Interviewer: The target is a DUF4160 domain-containing protein: MVTLHRAPAWKIAVYGRDHGVPHFHVEGKGWRCSVSIATLELIIGQPPKDALAAAIGWASDHQADLMRTWRELNP

The starting nanobody, numbered sequentially like the target, is: DVQLVESGGGLVQPGGSLRLSCAASGFTSSINLMGWFRQAPGKEREFIGAILWRGGITFYAVSVKGRFTISRDNSKNTLYLQMNSLRPEDTAVYYCAAIVRGVPPGYDGFAYWGQGTLVTVSS

Structure prediction before any mutation:
Amino acid sequence: MVTLHRAPAWKIAVYGRDHGVPHFHVEGKGWRCSVSIATLELIIGQPPKDALAAAIGWASDHQADLMRTWRELNP
Amino acid sequence: DVQLVESGGGLVQPGGSLRLSCAASGFTSSINLMGWFRQAPGKEREFIGAILWRGGITFYAVSVKGRFTISRDNSKNTLYLQMNSLRPEDTAVYYCAAIVRGVPPGYDGFAYWGQGTLVTVSS
């Protein structure tokens, strides 16, 4: 697991030994979700909408970093 | 470094409309995302919606979808909230918020906040 971004209430992480399309997780207290790195669409989970918006905002500027981290952890 | 000033609040009858504005100044070239929150008396701050500054992708809370529209004018560095079909439960202080590249995230990821503008929906 690599944490790429932290906010006070949530974080963005990429996990190894994972499957499906390349994705990142947004995780907060009591909740988590998965978002496609390529499309920035929510795959699974019911995150707070403000956290999702902010996470996708950050991710839109960092898709290359997210994809590189995914490939390093899921060769 | 970024300052946000909301305007356009006021008293409106149920069923009416208002347009809120949020003027951004300072290092606005680094704005990543802007959004609207509201806080009614005795309640927690509620997310309304946001817009990605590049590309214009929008996000809306379920409670306002279909009634509120977020837009922006990049030439004026201004965020808008068009509120239609207003209800008494929309009464709140409305806050503008921003995410700026390279600035540590604040509440729910938003680093900069305006002072708020009051909207009262009453007969």

Designer: Every structure and outcome here is a model's prediction, likely but unverified by measurement.

Interviewer: Binder Asn32 hydrogen-bonds to target Asp61 and the Gly57 backbone, while binder Arg101 forms a salt bridge with that aspartate. What would you anticipate from Asn32 to Phe with Arg101 to Pro?

Designer: A predicted decline, with no reliable placement on the target. Neither new side chain can make those polar bonds, which may explain it, though their effects can't be separated.

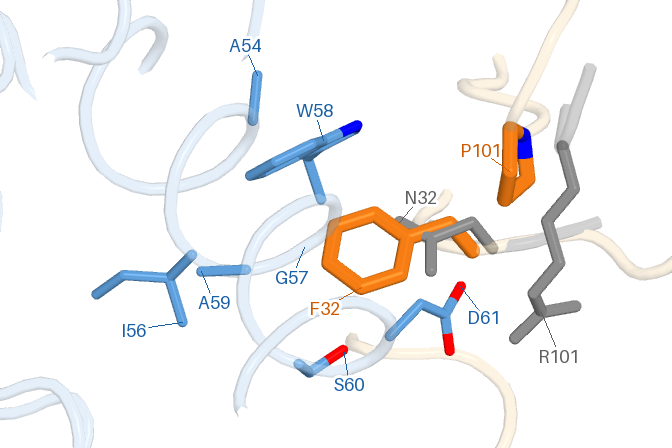
Asn32 to Phe and Arg101 to Pro are overlaid on the earlier pose, with old side chains gray, new ones orange and target residues, including Gly57 and Asp61, blue. These views use one predicted model apiece and draw its polar contacts as dashes; the description keeps to bonds found in a majority of the models.

Interviewer: Binder Phe59 rests on target Ala53 and Ile56, and binder Tyr107 grazes target Pro8. Is Phe59 to Tyr with Tyr107 to Glu predicted to bind better?

Designer: No, predicted worse, and its pose is uncertain. A hydroxyl may suit that nonpolar patch poorly, or the added negative charge may be unwelcome.

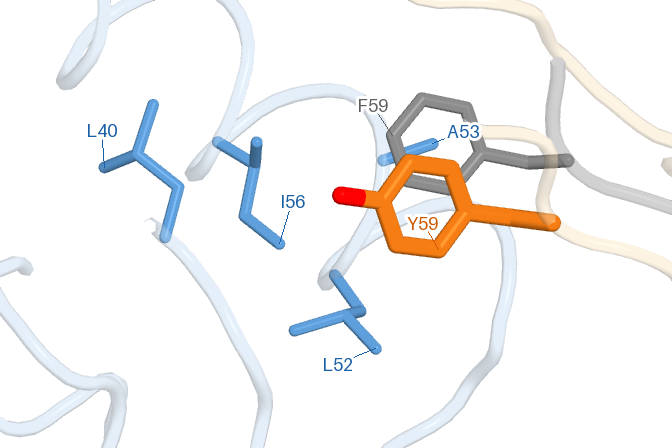
Phe59 to Tyr is shown with target Leu40, Leu52, Ala53 and Ile56.

Interviewer: Binder Ile99 sits against target Ala54. Does Ile99 to Trp reduce binding when paired with Asn32 to Gln, beside target Gly57 and Asp61?

Designer: Yes, it reduces predicted binding, and no convincing pose emerges. Both side chains grow, so they may no longer fit against the target helix.

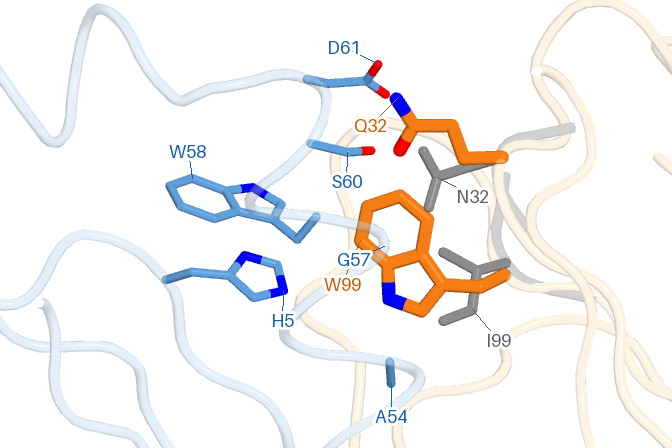
Asn32 to Gln and Ile99 to Trp are overlaid on the earlier pose near target Ala54, Gly57 and Asp61.

Interviewer: Binder Asp108 lies against target Asp50, and binder Phe110 brushes target Asp50 and Ala54. Which way, if any, would Asp108 to Tyr with Phe110 to Arg move binding?

Designer: Downward, in the prediction. This candidate has no dependable pose, so contacts can't explain why.

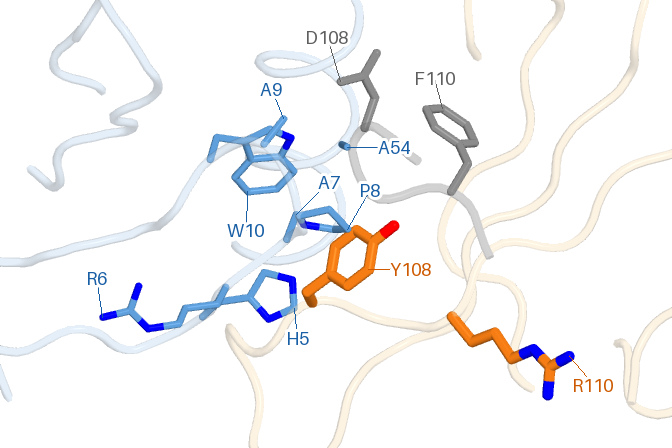
Asp108 to Tyr and Phe110 to Arg are overlaid on the earlier pose near target Ala9, Trp10 and Ala54.

Interviewer: How do you evaluate Phe59 to Tyr, over target Ala53 and Ile56, with Gly106 to Leu, where the binder's glycine skims target Pro8?

Designer: Predicted affinity decreases, and the placement is unclear. Both candidates with Tyr59 fare worse, which casts suspicion on it without isolating it.

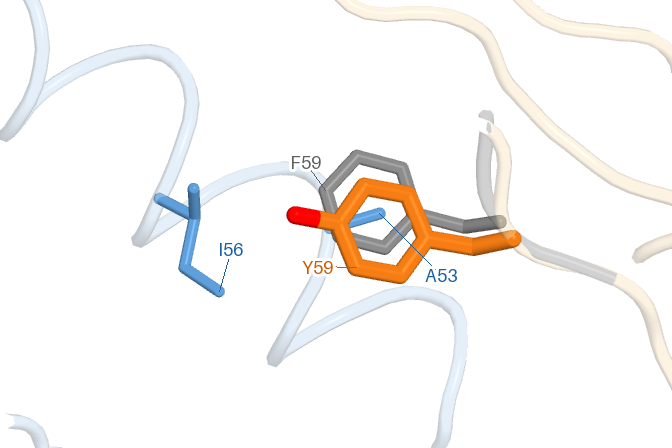
Phe59 to Tyr is shown beside target Ala53 and Ile56.

Interviewer: Binder Gly55 has no lasting target contact. Should I expect a boost from Gly55 to Glu, together with Asp108 to Tyr beside target Asp50?

Designer: No, expect a decline. Without a trustworthy pose, the cause stays open. The starting sequence remains the working design.

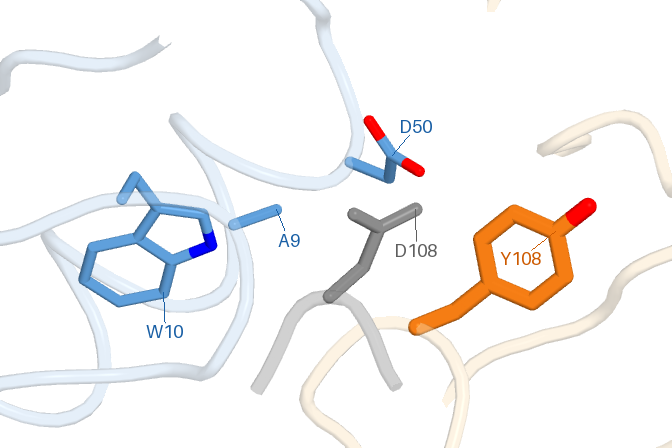
Asp108 to Tyr is overlaid on the earlier pose near target Ala9, Trp10 and Asp50.

Interviewer: What would you anticipate from Asp108 to Tyr alone, replacing the acid next to target Asp50?

Designer: A predicted improvement, and this becomes the working design. Tyr108 only grazes target Asp50, and binder Phe37 loses its contact there, so the gain probably comes from relieving repulsion between negative charges. It also suggests that Arg110 and Glu55 are the liabilities in the earlier pairings.

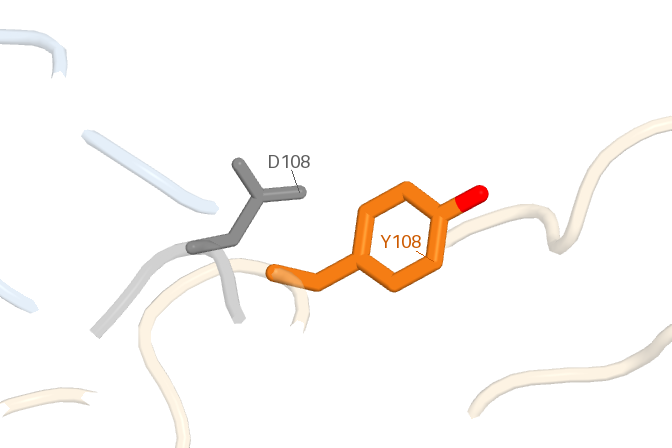
Asp108 to Tyr is shown with the old binder overlaid on the new pose and no target residue near enough to draw.

Interviewer: Binder Leu33 contacts target Ala53, while Tyr108 lightly touches target Asp50. Is Leu33 to Gln with Tyr108 to His the better binder?

Designer: No, predicted far worse, with no credible pose. A polar amide may be a poor partner for the alanine's methyl group, although the histidine could contribute.

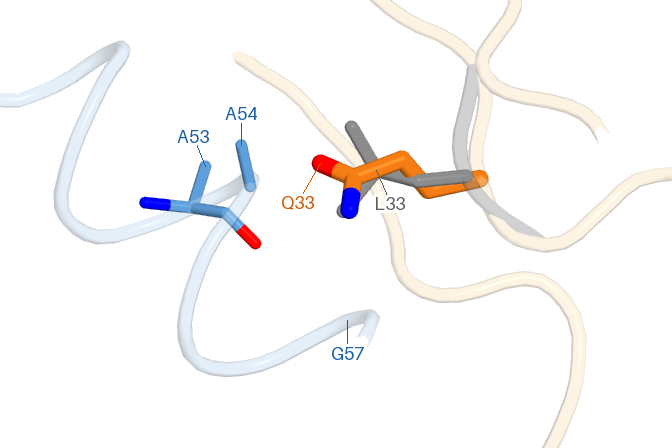
Leu33 to Gln is overlaid on the earlier pose near target Ala53, Ala54 and Gly57.

Interviewer: Does Leu33 to Tyr alone, at that contact with target Ala53, reduce binding?

Designer: Yes, predicted binding falls sharply, and the binder can't be placed reliably. This isolates position 33, where a large ring with a polar tip probably can't nestle against the helix as leucine does.

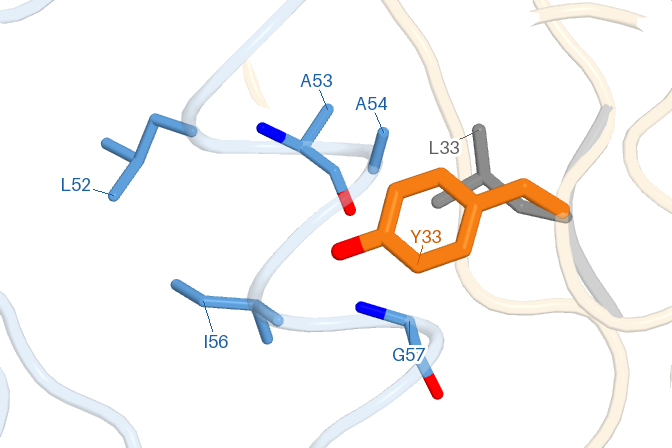
Leu33 to Tyr is overlaid on the earlier pose near target Ala53, Ala54, Ile56 and Gly57.

Interviewer: In what direction would Arg101 to Asn move binding, given the arginine's salt bridge to target Asp61?

Designer: Downward, as modelled. Asn101 hydrogen-bonds to that aspartate, but a short, neutral amide apparently can't replace the charge pairing.

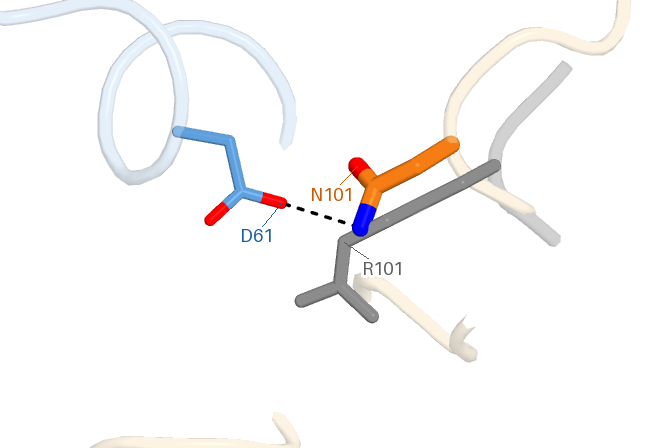
Arg101 to Asn is shown with target Asp61.

Interviewer: Neither Ser30 nor Phe110 in the working design touches the target consistently. How do Ser30 to Gly and Phe110 to Trp together affect affinity?

Designer: Predicted affinity increases, and both are carried forward. Trp110 hydrogen-bonds to the backbone of target Asp50, and binder Phe37 regains its contact with that residue. Binder Tyr107 now meets target Pro8 and makes a backbone-to-backbone hydrogen bond with target Ala9. Tryptophan's ring NH, which phenylalanine lacks, plausibly helps, but the glycine may matter too.

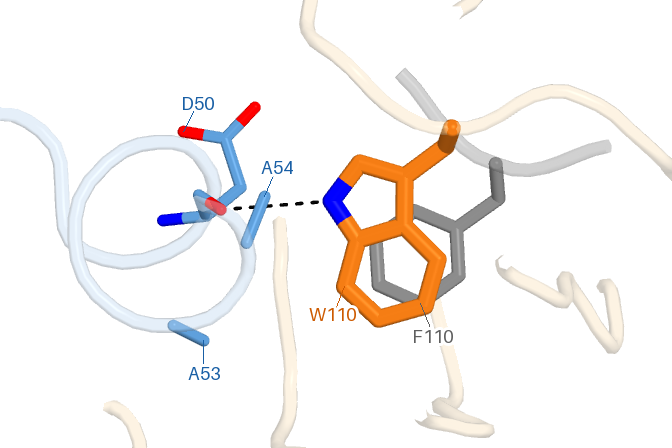
Phe110 to Trp is shown with target Asp50, Ala53 and Ala54.

Interviewer: Should I expect a boost from Tyr107 to Ser with Trp110 to Phe, changing those partners of target Pro8, Ala9 and Asp50?

Designer: No, expect a decline. Neither new residue holds a contact, and binder Tyr108 loses the ones it has in the working design, with target Ala9 and Trp10. The binder's CDR3 loop seems to loosen, although its Pro105 reaches target His5.

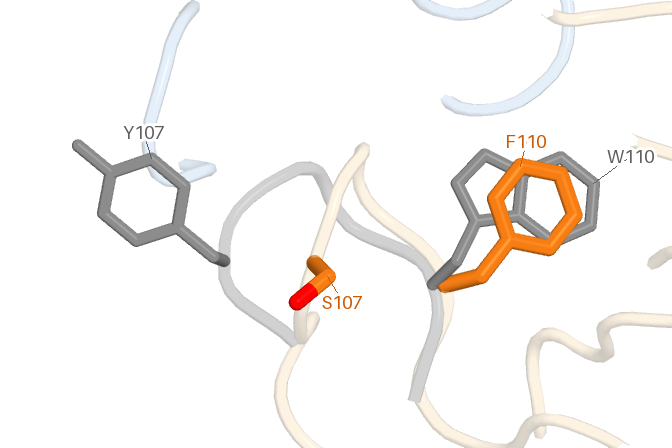
Tyr107 to Ser and Trp110 to Phe are shown with the old binder overlaid on the new pose and no target residue within drawing range.

Interviewer: So binder Tyr108 leans on target Ala9 and has a backbone hydrogen bond to target Trp10. What would you anticipate from Tyr108 to Asp?

Designer: A decline in predicted binding. The backbone bond survives, but the packing goes, and the acid sits near target Asp50 again, probably restoring the repulsion.

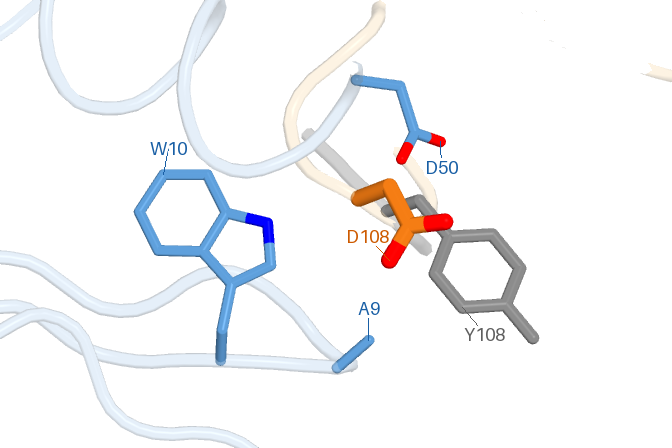
Tyr108 to Asp is shown with target Ala9, Trp10 and Asp50.

Interviewer: Is Ile99 to Leu, at the binder's contact with target Ala54, predicted to be better?

Designer: No, predicted far worse. Leu99 lies against target Gly57 and Trp58 instead. Despite some new contacts elsewhere, binder Arg54 loses a salt bridge to target Asp61, and binder Tyr107 loses its Pro8 packing and Ala9 bond on the target. Merely moving a side-chain branch seems to disturb the wider fit.

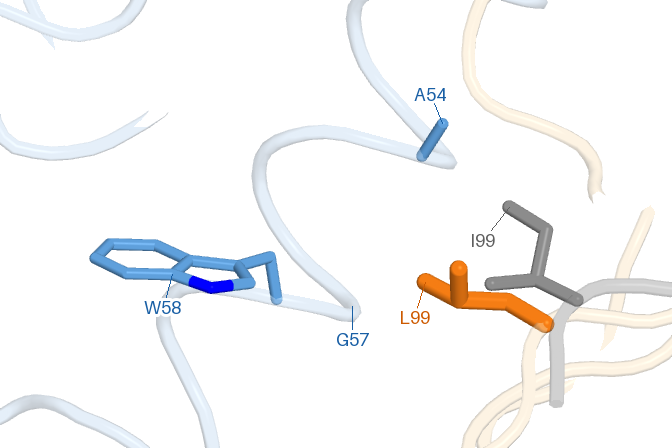
Ile99 to Leu is shown with target Ala54, Gly57 and Trp58.

Interviewer: Binder Gly106 skims target Ala7 and Pro8, and Trp110 bonds to the target's Asp50 backbone. Does Gly106 to Ser with Trp110 to Tyr reduce binding?

Designer: Yes, it reduces modelled binding. Ser106 just brushes target Pro8, Tyr110 makes no stable contact, and binder Arg54, Pro105 and Tyr107 lose interactions. Tyrosine's hydroxyl may be misplaced for tryptophan's bond, or serine may restrict the loop.

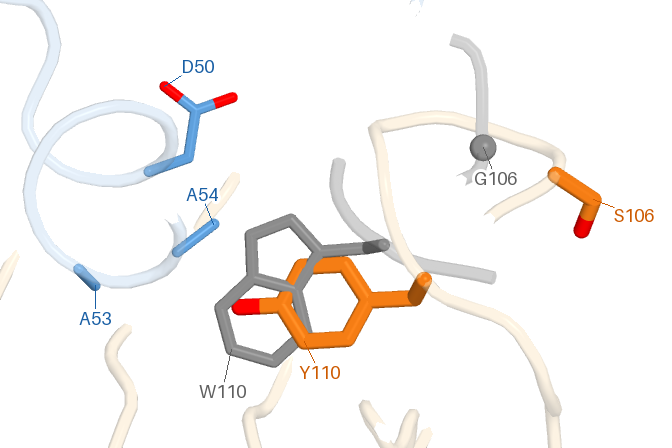
Trp110 to Tyr and Gly106 to Ser are shown with target Asp50, Ala53 and Ala54.

Interviewer: Binder Gly109 lightly touches target Ala7, Trp10 and Ala54. Which way, if any, would Gly109 to Ala move binding?

Designer: Predicted binding stays about level, so the working design stands. The pose shifts, leaving Ala109 without a regular partner. Binder Phe59 and Tyr108 gain contacts while Phe37, Pro105 and Tyr107 lose some, perhaps an even trade.

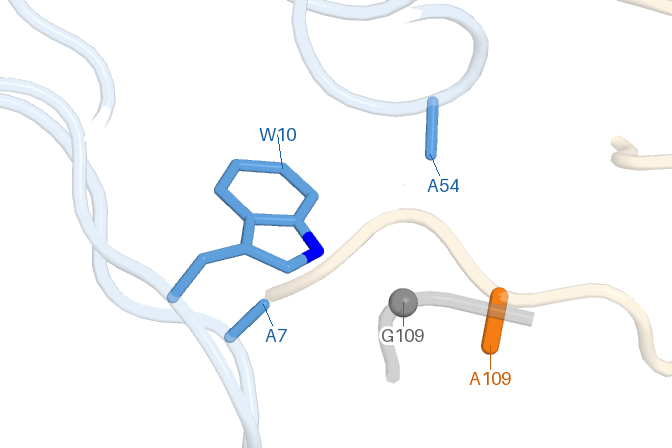
Gly109 to Ala is shown with target Ala7, Trp10 and Ala54.

Interviewer: How do you evaluate Phe59 to Leu, where the binder's ring covers target Ala53 and Ile56?

Designer: It has no discernible effect on predicted affinity and isn't kept. Leu59 meets target Lys49, Leu52 and Ala53, while binder Ile57 picks up target Leu40 and Ile56. Nonpolar character may matter more here than an aromatic ring.

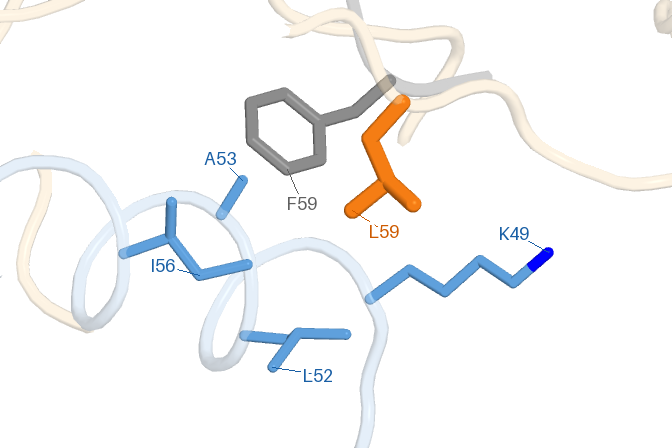
Phe59 to Leu is shown with target Lys49, Leu52, Ala53 and Ile56.

Interviewer: Binder Tyr108 engages target Ala9 and Trp10, and Gly109 grazes target Ala7, Trp10 and Ala54. Should I expect a boost from Tyr108 to Trp with Gly109 to Tyr?

Designer: No, expect essentially no change, and neither is kept. Trp108 spreads across target His5, Trp10, Ala54, Gly57 and Trp58 and hydrogen-bonds to the Ala54 backbone, while Tyr109 finds no steady partner. Losing binder Arg54's salt bridge and Pro105's packing may offset those gains.

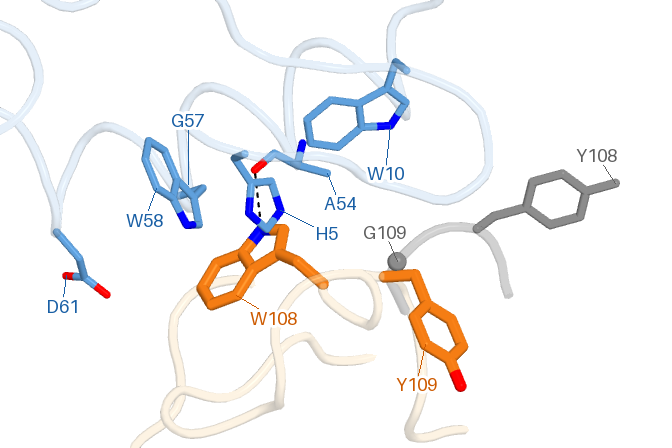
Tyr108 to Trp and Gly109 to Tyr are shown near target His5, Trp10, Ala54 and Trp58, with the old binder overlaid on the new pose.

Interviewer: What would you anticipate from Tyr107 to Ser with Tyr108 to Asp, replacing both binder tyrosines along target Pro8, Ala9 and Trp10?

Designer: A predicted improvement, and both enter the working design. The pose shifts: Ser107 only skims target Pro8, and Asp108 has no persistent contact, presumably escaping target Asp50. Binder Leu33 gains target Ala54, but binder Phe37 and Pro105 lose packing and Trp110 loses its hydrogen bond. The contacts don't readily explain the gain. Since Tyr108 to Asp alone fares worse, its effect appears to depend on its neighbor.

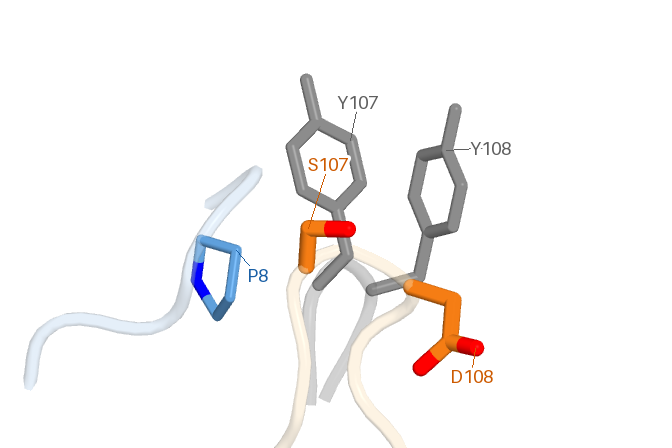
Tyr107 to Ser and Tyr108 to Asp are shown near target Pro8, with the old binder overlaid on the new pose.

Interviewer: Which design comes out best overall?

Designer: That one, predicted to bind far better than the start, with moderate confidence in its interface. It carries Ser30 to Gly, Tyr107 to Ser and Phe110 to Trp, with position 108 back at its original Asp: DVQLVESGGGLVQPGGSLRLSCAASGFTSGINLMGWFRQAPGKEREFIGAILWRGGITFYAVSVKGRFTISRDNSKNTLYLQMNSLRPEDTAVYYCAAIVRGVPPGSDGWAYWGQGTLVTVSS

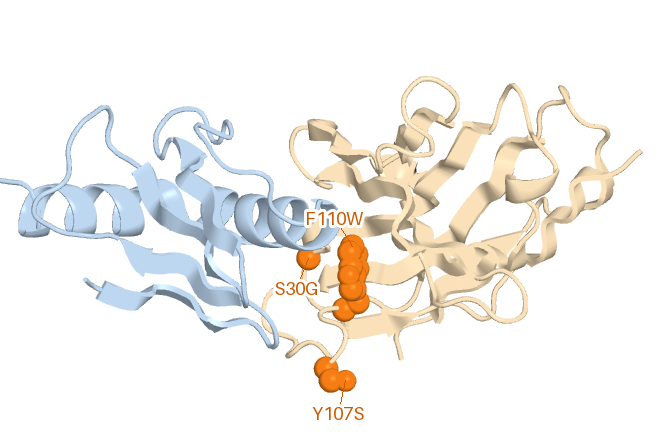
The whole final complex is shown with the target pale blue, the binder pale orange and side chains that differ from the start as orange spheres.

Interviewer: What does this target want from a binder?

Designer: The predictions favor closely fitting nonpolar side chains along the target's helical stretch from Lys49 to Asp61. Binder Leu33 and Ile99 cover target Ala53 and Ala54, binder Phe47 meets target Lys49 and Asp50, and binder Leu52 lies on target Gly57. Binder Phe59 covers target Leu52, Ala53 and Ile56, and leucine there is predicted to do about as well.

They also favor positive charges and hydrogen-bond donors around target Asp61. Binder Arg54 and Arg101 supply salt bridges, while Asn32 bonds to both that aspartate and the target's Gly57 backbone.

In the binder, they disfavor tyrosine at 33, even the modest change to leucine at 99, neutral asparagine at 101, and an acid held close to target Asp50. Binder positions 107 to 110 are best judged in combination: Trp110 is favored together with Gly30, and Asp108 together with Ser107, although none of them is a main contact in the final model.